# Designing a nanobody against a bacterial nucleotidyltransferase family protein

Target, a bacterial nucleotidyltransferase family protein: MDAYPFDTRKLIELCRQHDVAKLSVFGSMVRGEATDESDIDLIVEFSKRKSLLALVALERQLSQALGRKVDLLTEAAISPYLRDRIMREVHVIYEA

Starting nanobody, numbered sequentially along the chain: QVQLVETGGGLVQAGGSLRLSCATSGFTSRPLVQGWYRQAPGKERELVASIFIGGITNYADSVKGRFTISRDNAKNTISLEMNSLKPDDTAVYYCNIAEGINPPYQNWGQGTQVTVSS

The predicted pose of the binder on its target:
């Protein structure tokens, strides 16, 4: 049994393979509103410049590895209207 | 630095109940995962129950339906309600927390002994 609701080993491997510098969780997983069926909202910071296609590929691979839908964003993609709210609840889960 | 103090252990007859408590302090951010672990003599420490930052819980098969993990973030406490106790539940019980994808057992307290007699 793993202490986490997801496979942390697979997550770390994907982060290394995709040049992830920092990965954070936000949304329902942080606010106490998550269920076993809830999506996982993540914010990624890369150590290298990445294309939109690379972001979509990582999102798909994270979803497959974690067995749940992952919504993956960069900080730049966050709506300015929601940025302050989201950044107050962000919790860093991985740093290279 | 995280500090962990387990209380609530004791001697109880099979079929009885106990509630363990864990006082936590010294963490710099909201815990990502909080858990209860146990170690019986001659065995490795094993995860018993965990609760993730968003409230998702996991239980070892051996305790599912009998144990309930809970937390009170305002008081910085983690609890384990143990019902229908069996002699096989005899162990030292430890709590731990992780603020990221780190092993949750890096800063262990002294634990609290639970002894279940037949």
């Amino acid at each position: 049994m793993d202490a986490y609701p997801f496979d942390t080993r697979k997550l770390i491997e994907l982060c290394r393979q995709h040049d992830v510098a920092k990965l954070s969780v936000f949304g329902s997983m942080v606010r106490g509103e998550a269920t076993d069926e809830s999506d996982i909202d993540l914010i990624v910071e890369f150590s290298k410049r990445k294309s939109l296609l690379a972001l979509v590929a990582l999102e798909r691979q994270l979803s497959q590895a974690l067995g749940r839908k992952v919504d993956l964003l960069t900080e730049a993609a966050i709506s300015p209207y929601l940025r302050d709210r989201i950044m107050r609840e962000v919790h860093v889960i991985y740093e290279a | 630095q995280v500090q962990l103090v387990e209380t609530g252990g004791g001697l109880v007859q099979a079929g009885g109940s106990l509630r363990l408590s864990c006082a936590t302090s010294g963490f710099t951010s909201r815990p990502l995962v909080q858990g209860w672990y146990r170690q019986a003599p001659g065995k490795e420490r094993e995860l018993v129950a965990s609760i993730f930052i968003g409230g998702i819980t996991n239980y070892a098969d051996s305790v599912k339906g009998r144990f309930t993990i809970s937390r009170d973030n305002a008081k910085n406490t983690i609890s384990l309600e143990m019902n229908s106790l069996k002699p096989d539940d005899t162990a030292v019980y430890y709590c731990n927390i992780a603020e990221g994808i780190n092993p949750p057992y890096q800063n262990w307290g002294q634990g609290t002994q639970v002894t279940v007699s037949s």

All structures and binding outcomes here are computed, not measured.

## Variant 1

Q: How does I53M, in the nanobody's CDR2, affect binding?

A: It is computed to be strongly unfavorable. Isoleucine packs against target H91, while methionine also reaches M29 and V30. However, binder L32 and V33 lose packing, so the longer side chain may unsettle neighboring contacts.

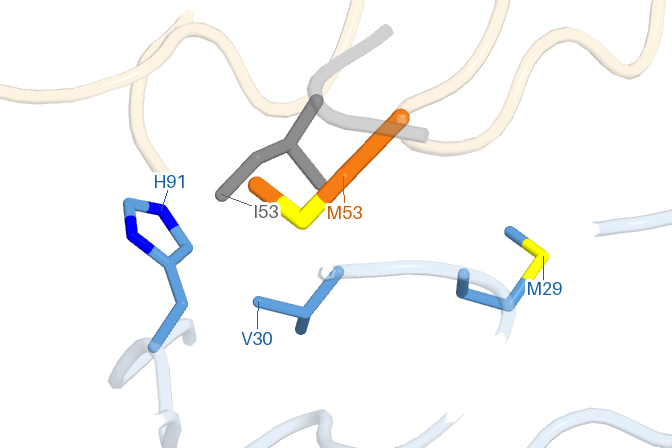
I53M near target M29, V30 and H91, with the old side chain gray, the new one orange and target residues blue. Dashes in these pictures mark polar contacts in a single prediction; only those that persist from model to model count as bonds in the text.

## Variant 2

Q: What does R30Y do in CDR1?

A: The change is computed to be unfavorable. Tyrosine keeps the backbone hydrogen bond to target H91 and packs against that residue, but loses arginine's bond to the target's V30 backbone. The ring apparently cannot replace a long, flexible hydrogen-bond donor.

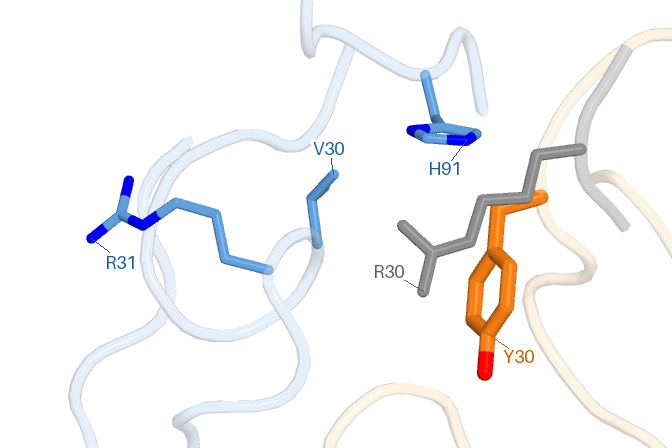
R30Y near target V30, R31 and H91.

## Variant 3

Q: What happens when S50Y in CDR2 is paired with A98M in CDR3?

A: Together they are computed to be unfavorable. Serine's hydrogen bond to the target's A3 backbone gives way to tyrosine packing on P5. Methionine reaches target F6 and T8, where alanine only grazed Y4. The nanobody shifts, perhaps to accommodate the bulk, but neither change can be singled out.

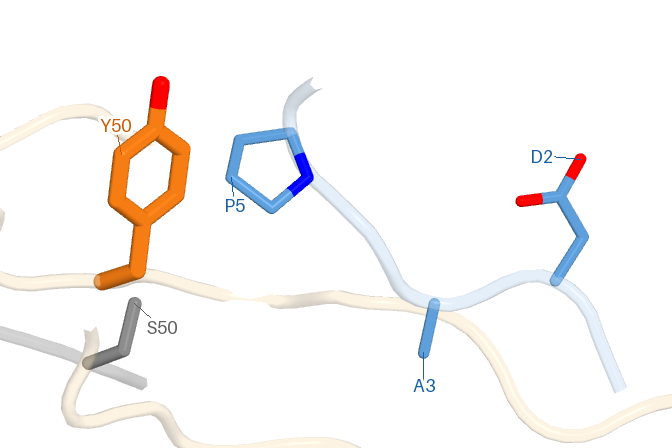
S50Y near target D2, A3 and P5.

## Variant 4

Q: How does CDR1 respond to R30G with L32D?

A: The computed effect is strongly unfavorable, and no reliable binding arrangement emerges. Glycine removes the side chain that bonds to target V30, while aspartate puts a charge where leucine packs against target Y4, H91 and I93. Either could be responsible.

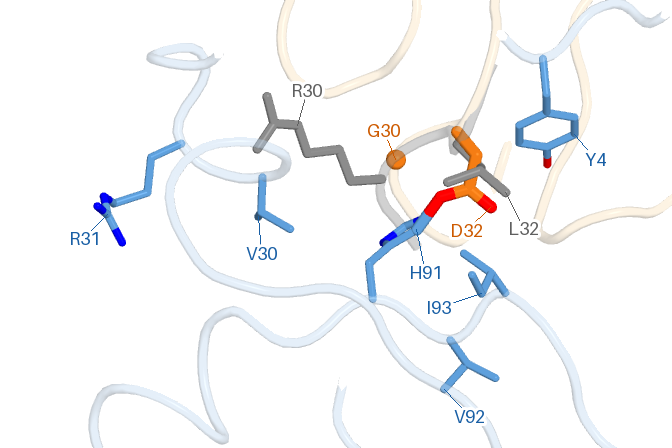
L32D and R30G near target Y4, V30, H91 and I93.

## Variant 5

Q: What follows from I56Y in CDR2?

A: It is computed to be unfavorable. Isoleucine rests on target P5 and M29. Tyrosine keeps P5 but trades M29 for A34, T35 and D36, hydrogen-bonding to the last. Binder R30 loses both its hydrogen bonds, which may outweigh these gains.

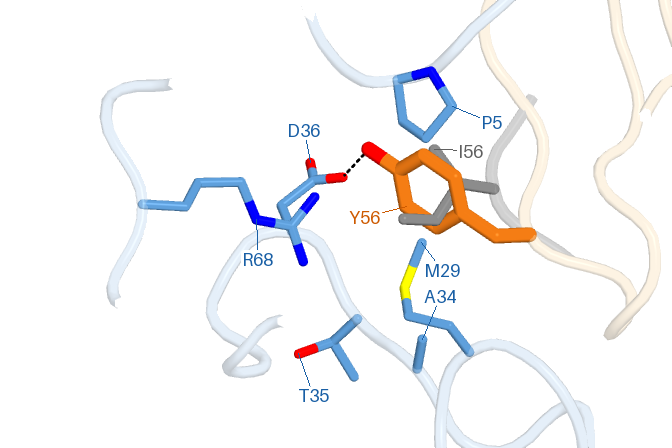
I56Y near target P5, M29, A34, T35 and D36.

## Variant 6

Q: How does G54V fare in CDR2?

A: This change is computed to be strongly unfavorable, and the nanobody cannot be placed with confidence. Glycine forms a backbone hydrogen bond with target M29, a close approach that probably leaves little room for a side chain.

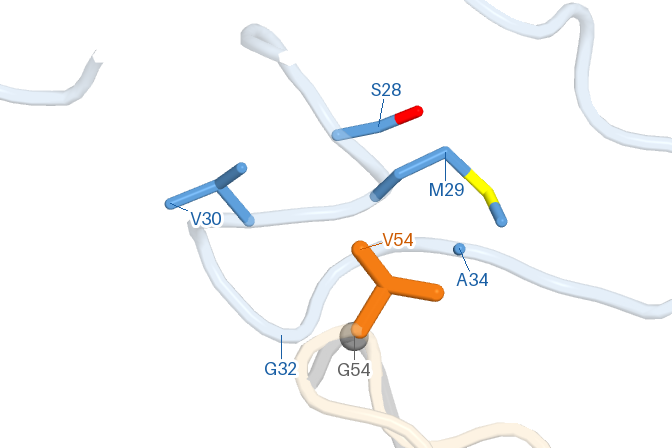
G54V, laid onto the earlier design's pose, near target M29, V30 and G32.

## Variant 7

Q: What is the effect of G100K in CDR3?

A: It is computed to be favorable and becomes the baseline. Glycine's backbone bond to target Y4 is lost, but lysine packs along target V92 and I93 and forms a salt bridge with E95. Binder N102 also gains a bond to the E95 backbone. Lysine's hydrocarbon stem and positive tip seem to suit a strand offering both hydrophobic and acidic residues.

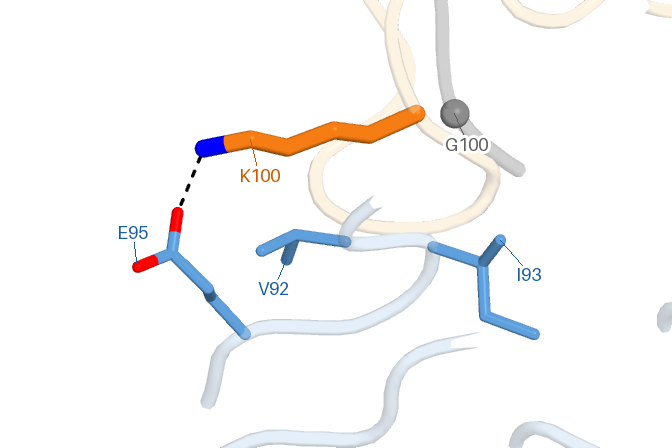
G100K near target V92, I93 and E95.

## Variant 8

Q: What does P103F do in CDR3?

A: It is computed to be about neutral and is not kept. Proline has no lasting target contact, and phenylalanine only brushes target E95, so the ring probably finds little surface to bury.

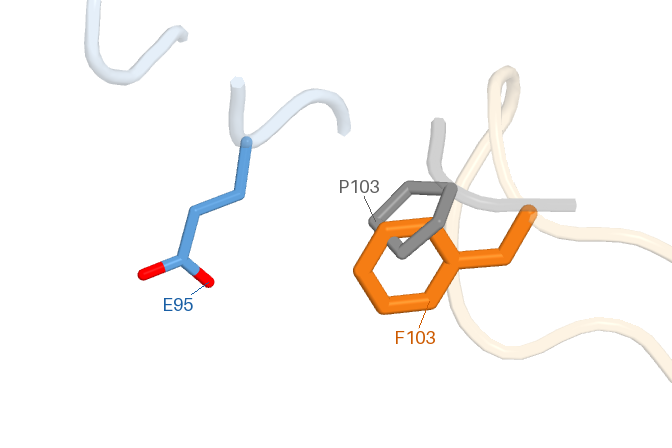
P103F near target E95.

## Variant 9

Q: What about G54P in CDR2?

A: Proline is computed to be unfavorable. Glycine's backbone now bonds with both M29 and G32 of the target, and proline, which lacks an amide hydrogen, keeps neither bond. Neighboring binder F52 and I53 also lose packing, suggesting a disturbed loop.

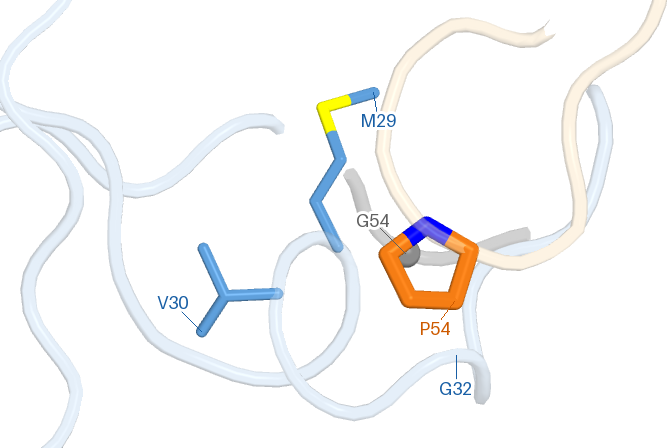
G54P near target M29, V30 and G32.

## Variant 10

Q: How do V33I in CDR1 and Y59K in CDR2 perform together?

A: The pair is computed to be favorable, and both join the baseline. Isoleucine covers target A3 and Y4 as valine does, and position 59 only skims target M1 either way. Binder I56 gains packing on target P5 and A34, but the contacts do not reveal which change helps.

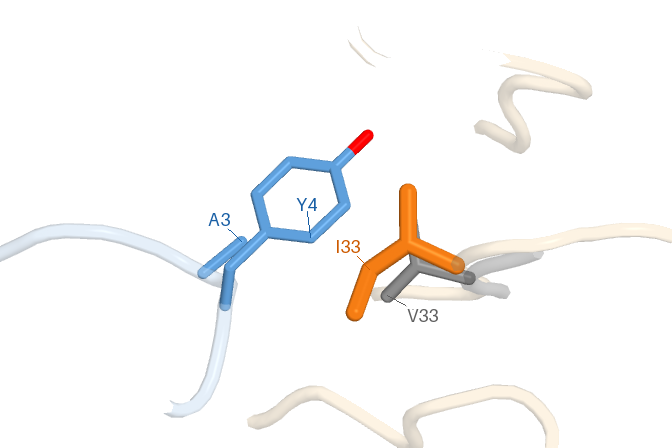
V33I near target A3 and Y4.

## Variant 11

Q: What comes of N102W in CDR3?

A: Tryptophan is computed to be favorable and enters the baseline. Asparagine packs on target Y94 and bonds to the E95 backbone. Tryptophan extends the packing to I12 and R16 on a target helix, while its backbone pairs with I93 and E95. The broad ring plausibly spans helix and strand, anchoring the loop.

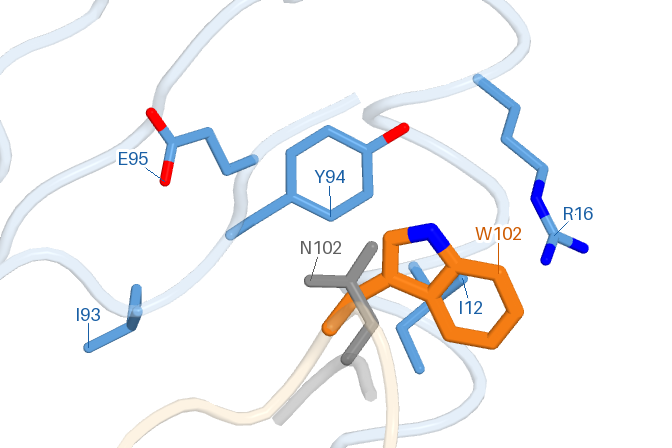
N102W near target I12, R16, I93, Y94 and E95.

## Variant 12

Q: How does I101T affect CDR3?

A: The result is computed to be strongly unfavorable. Isoleucine nestles among target Y4, F6, T8, I12 and I93 and pairs with the I93 backbone. Threonine holds no stable contact, probably because it is too small and polar for this largely hydrophobic patch.

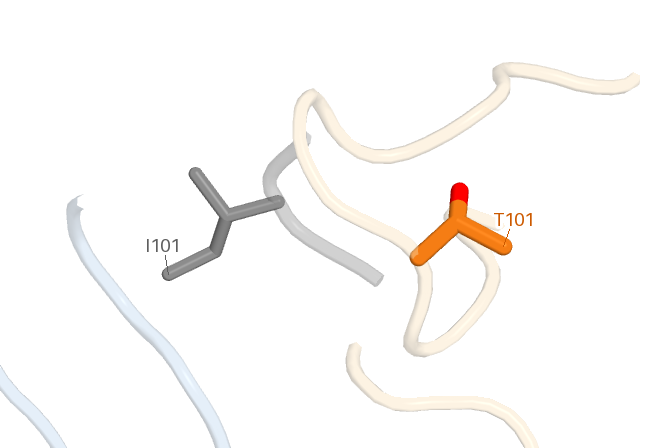
I101T, with the old binder laid onto the new pose and no target residue close enough to draw.

## Variant 13

Q: What happens with I33W in CDR1?

A: It is computed to be strongly unfavorable. Tryptophan retains packing on target A3 and Y4 and adds a hydrogen bond to the A3 backbone, yet binder S50 and I56 lose packing. A site that accepts valine or isoleucine may be crowded by so large a ring.

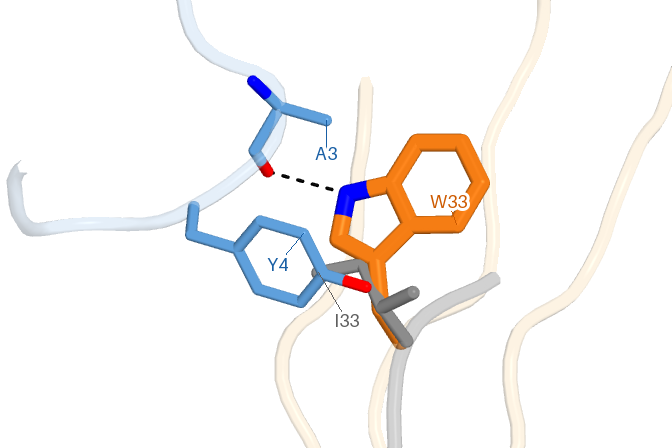
I33W near target A3 and Y4.

## Variant 14

Q: How does CDR2 respond to F52Y with G54Y?

A: This combination is computed to be strongly unfavorable. Position 52 keeps target Y4 and P5 but loses F6 and M29. Position 54 exchanges its two backbone bonds for packing on M29, and binder I53 and I56 lose contacts. This variant alone cannot separate the two changes.

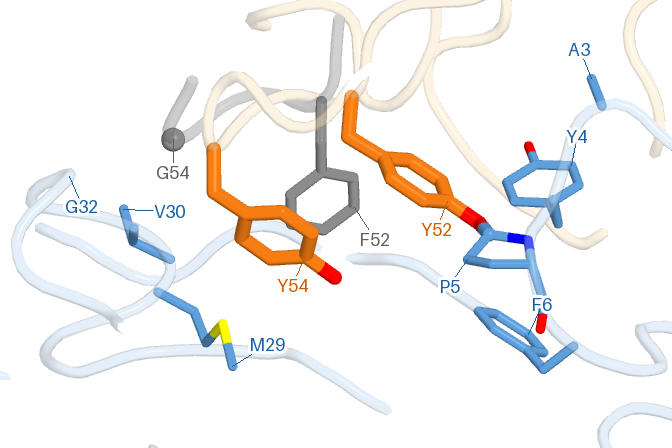
F52Y and G54Y near target Y4, P5, F6, M29 and G32.

## Variant 15

Q: What does L32P do in CDR1?

A: Its computed effect is strongly unfavorable. Of leucine's target partners, Y4, H91 and I93, proline keeps only I93. Binder G54 and E99 each lose a backbone bond, suggesting that the short, rigid residue also distorts its surroundings.

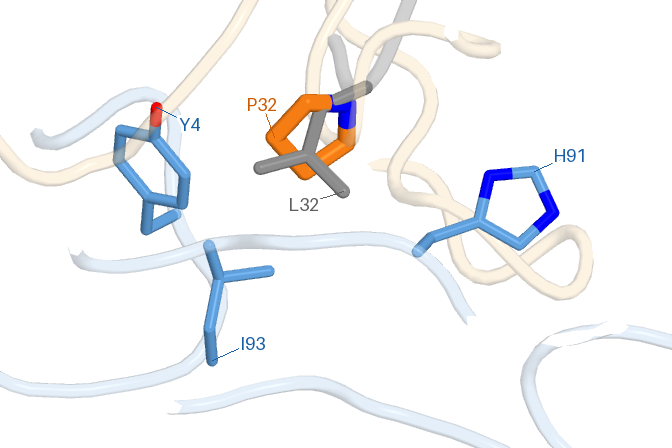
L32P near target Y4, H91 and I93.

## Variant 16

Q: What results from R30P in CDR1 plus G54P in CDR2?

A: The two prolines are computed to be strongly unfavorable. Position 30 swaps its bond to target V30 for a backbone bond to H91. Position 54 leaves target M29 and G32 for A34, T35, D36 and R68. Losing both original anchors may explain the outcome, though R30P is never tested alone.

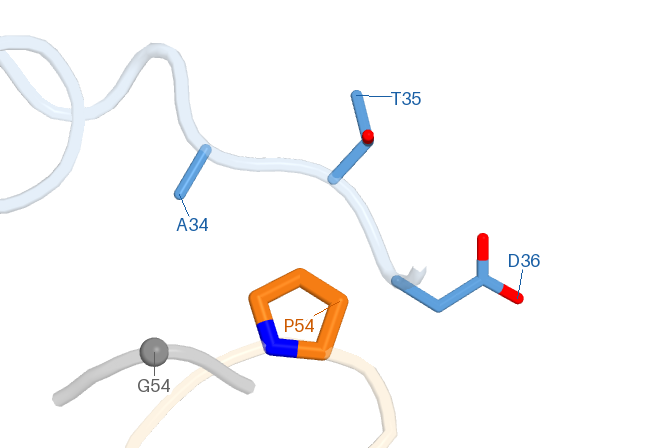
G54P, with the old binder laid onto the new pose, near target A34, T35 and D36.

## Variant 17

Q: How does F52Y fare by itself?

A: It is computed to be roughly neutral, so the baseline stands. Tyrosine preserves packing on target Y4, P5, F6 and M29 and adds a bond to the M29 backbone without evident benefit. This points to G54Y, alone or in combination, as the problem in variant 14.

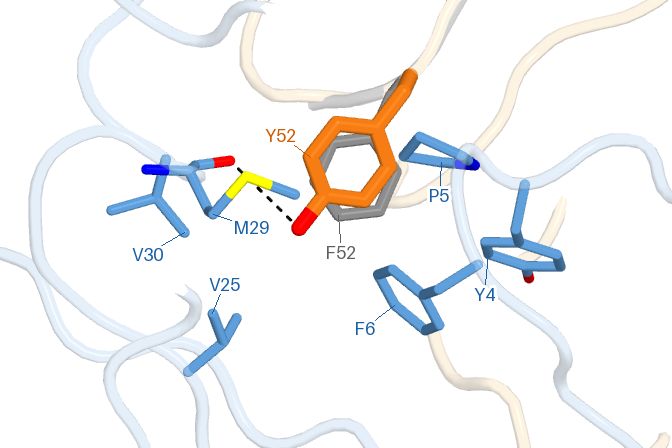
F52Y near target Y4, P5, F6 and M29.

## What the predictions favor

The best design carries V33I, Y59K, G100K and N102W, and is predicted to bind far better than the start, with a confidently modelled interface.

Final nanobody: QVQLVETGGGLVQAGGSLRLSCATSGFTSRPLIQGWYRQAPGKERELVASIFIGGITNKADSVKGRFTISRDNAKNTISLEMNSLKPDDTAVYYCNIAEKIWPPYQNWGQGTQVTVSS

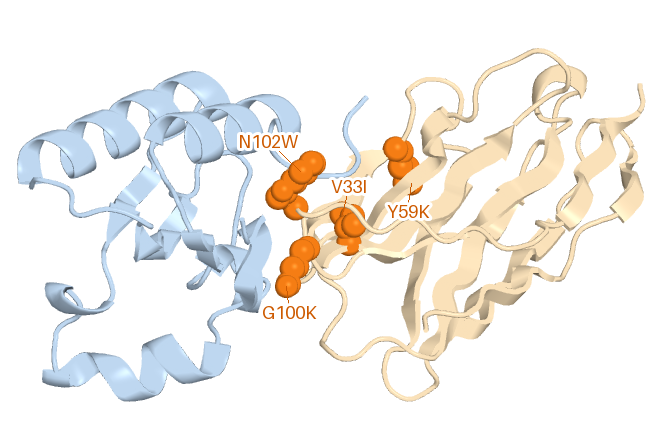
The final complex, with the target pale blue, the binder pale orange and side chains that differ from the start as orange spheres.

Along the target's H91–E95 strand and nearby helix, the predictions favor CDR3 backbone pairing supported by three side chains: a positive K100 reaching target E95, a hydrophobic I101, and a large aromatic W102.

Around target A3–F6, they favor aliphatic residues at binder 32 and 33, and phenylalanine or tyrosine at 52. A small, polar S50 also appears suitable. Near target M29–G32, they favor binder R30 as a hydrogen-bond donor, isoleucines at 53 and 56, and above all glycine at 54.

They disfavor any tested replacement of binder G54, proline at 32, a small polar residue at 101, and longer or bulkier side chains at 33, 53 and 56 than isoleucine. New contacts often fail to pay when established ones are lost nearby.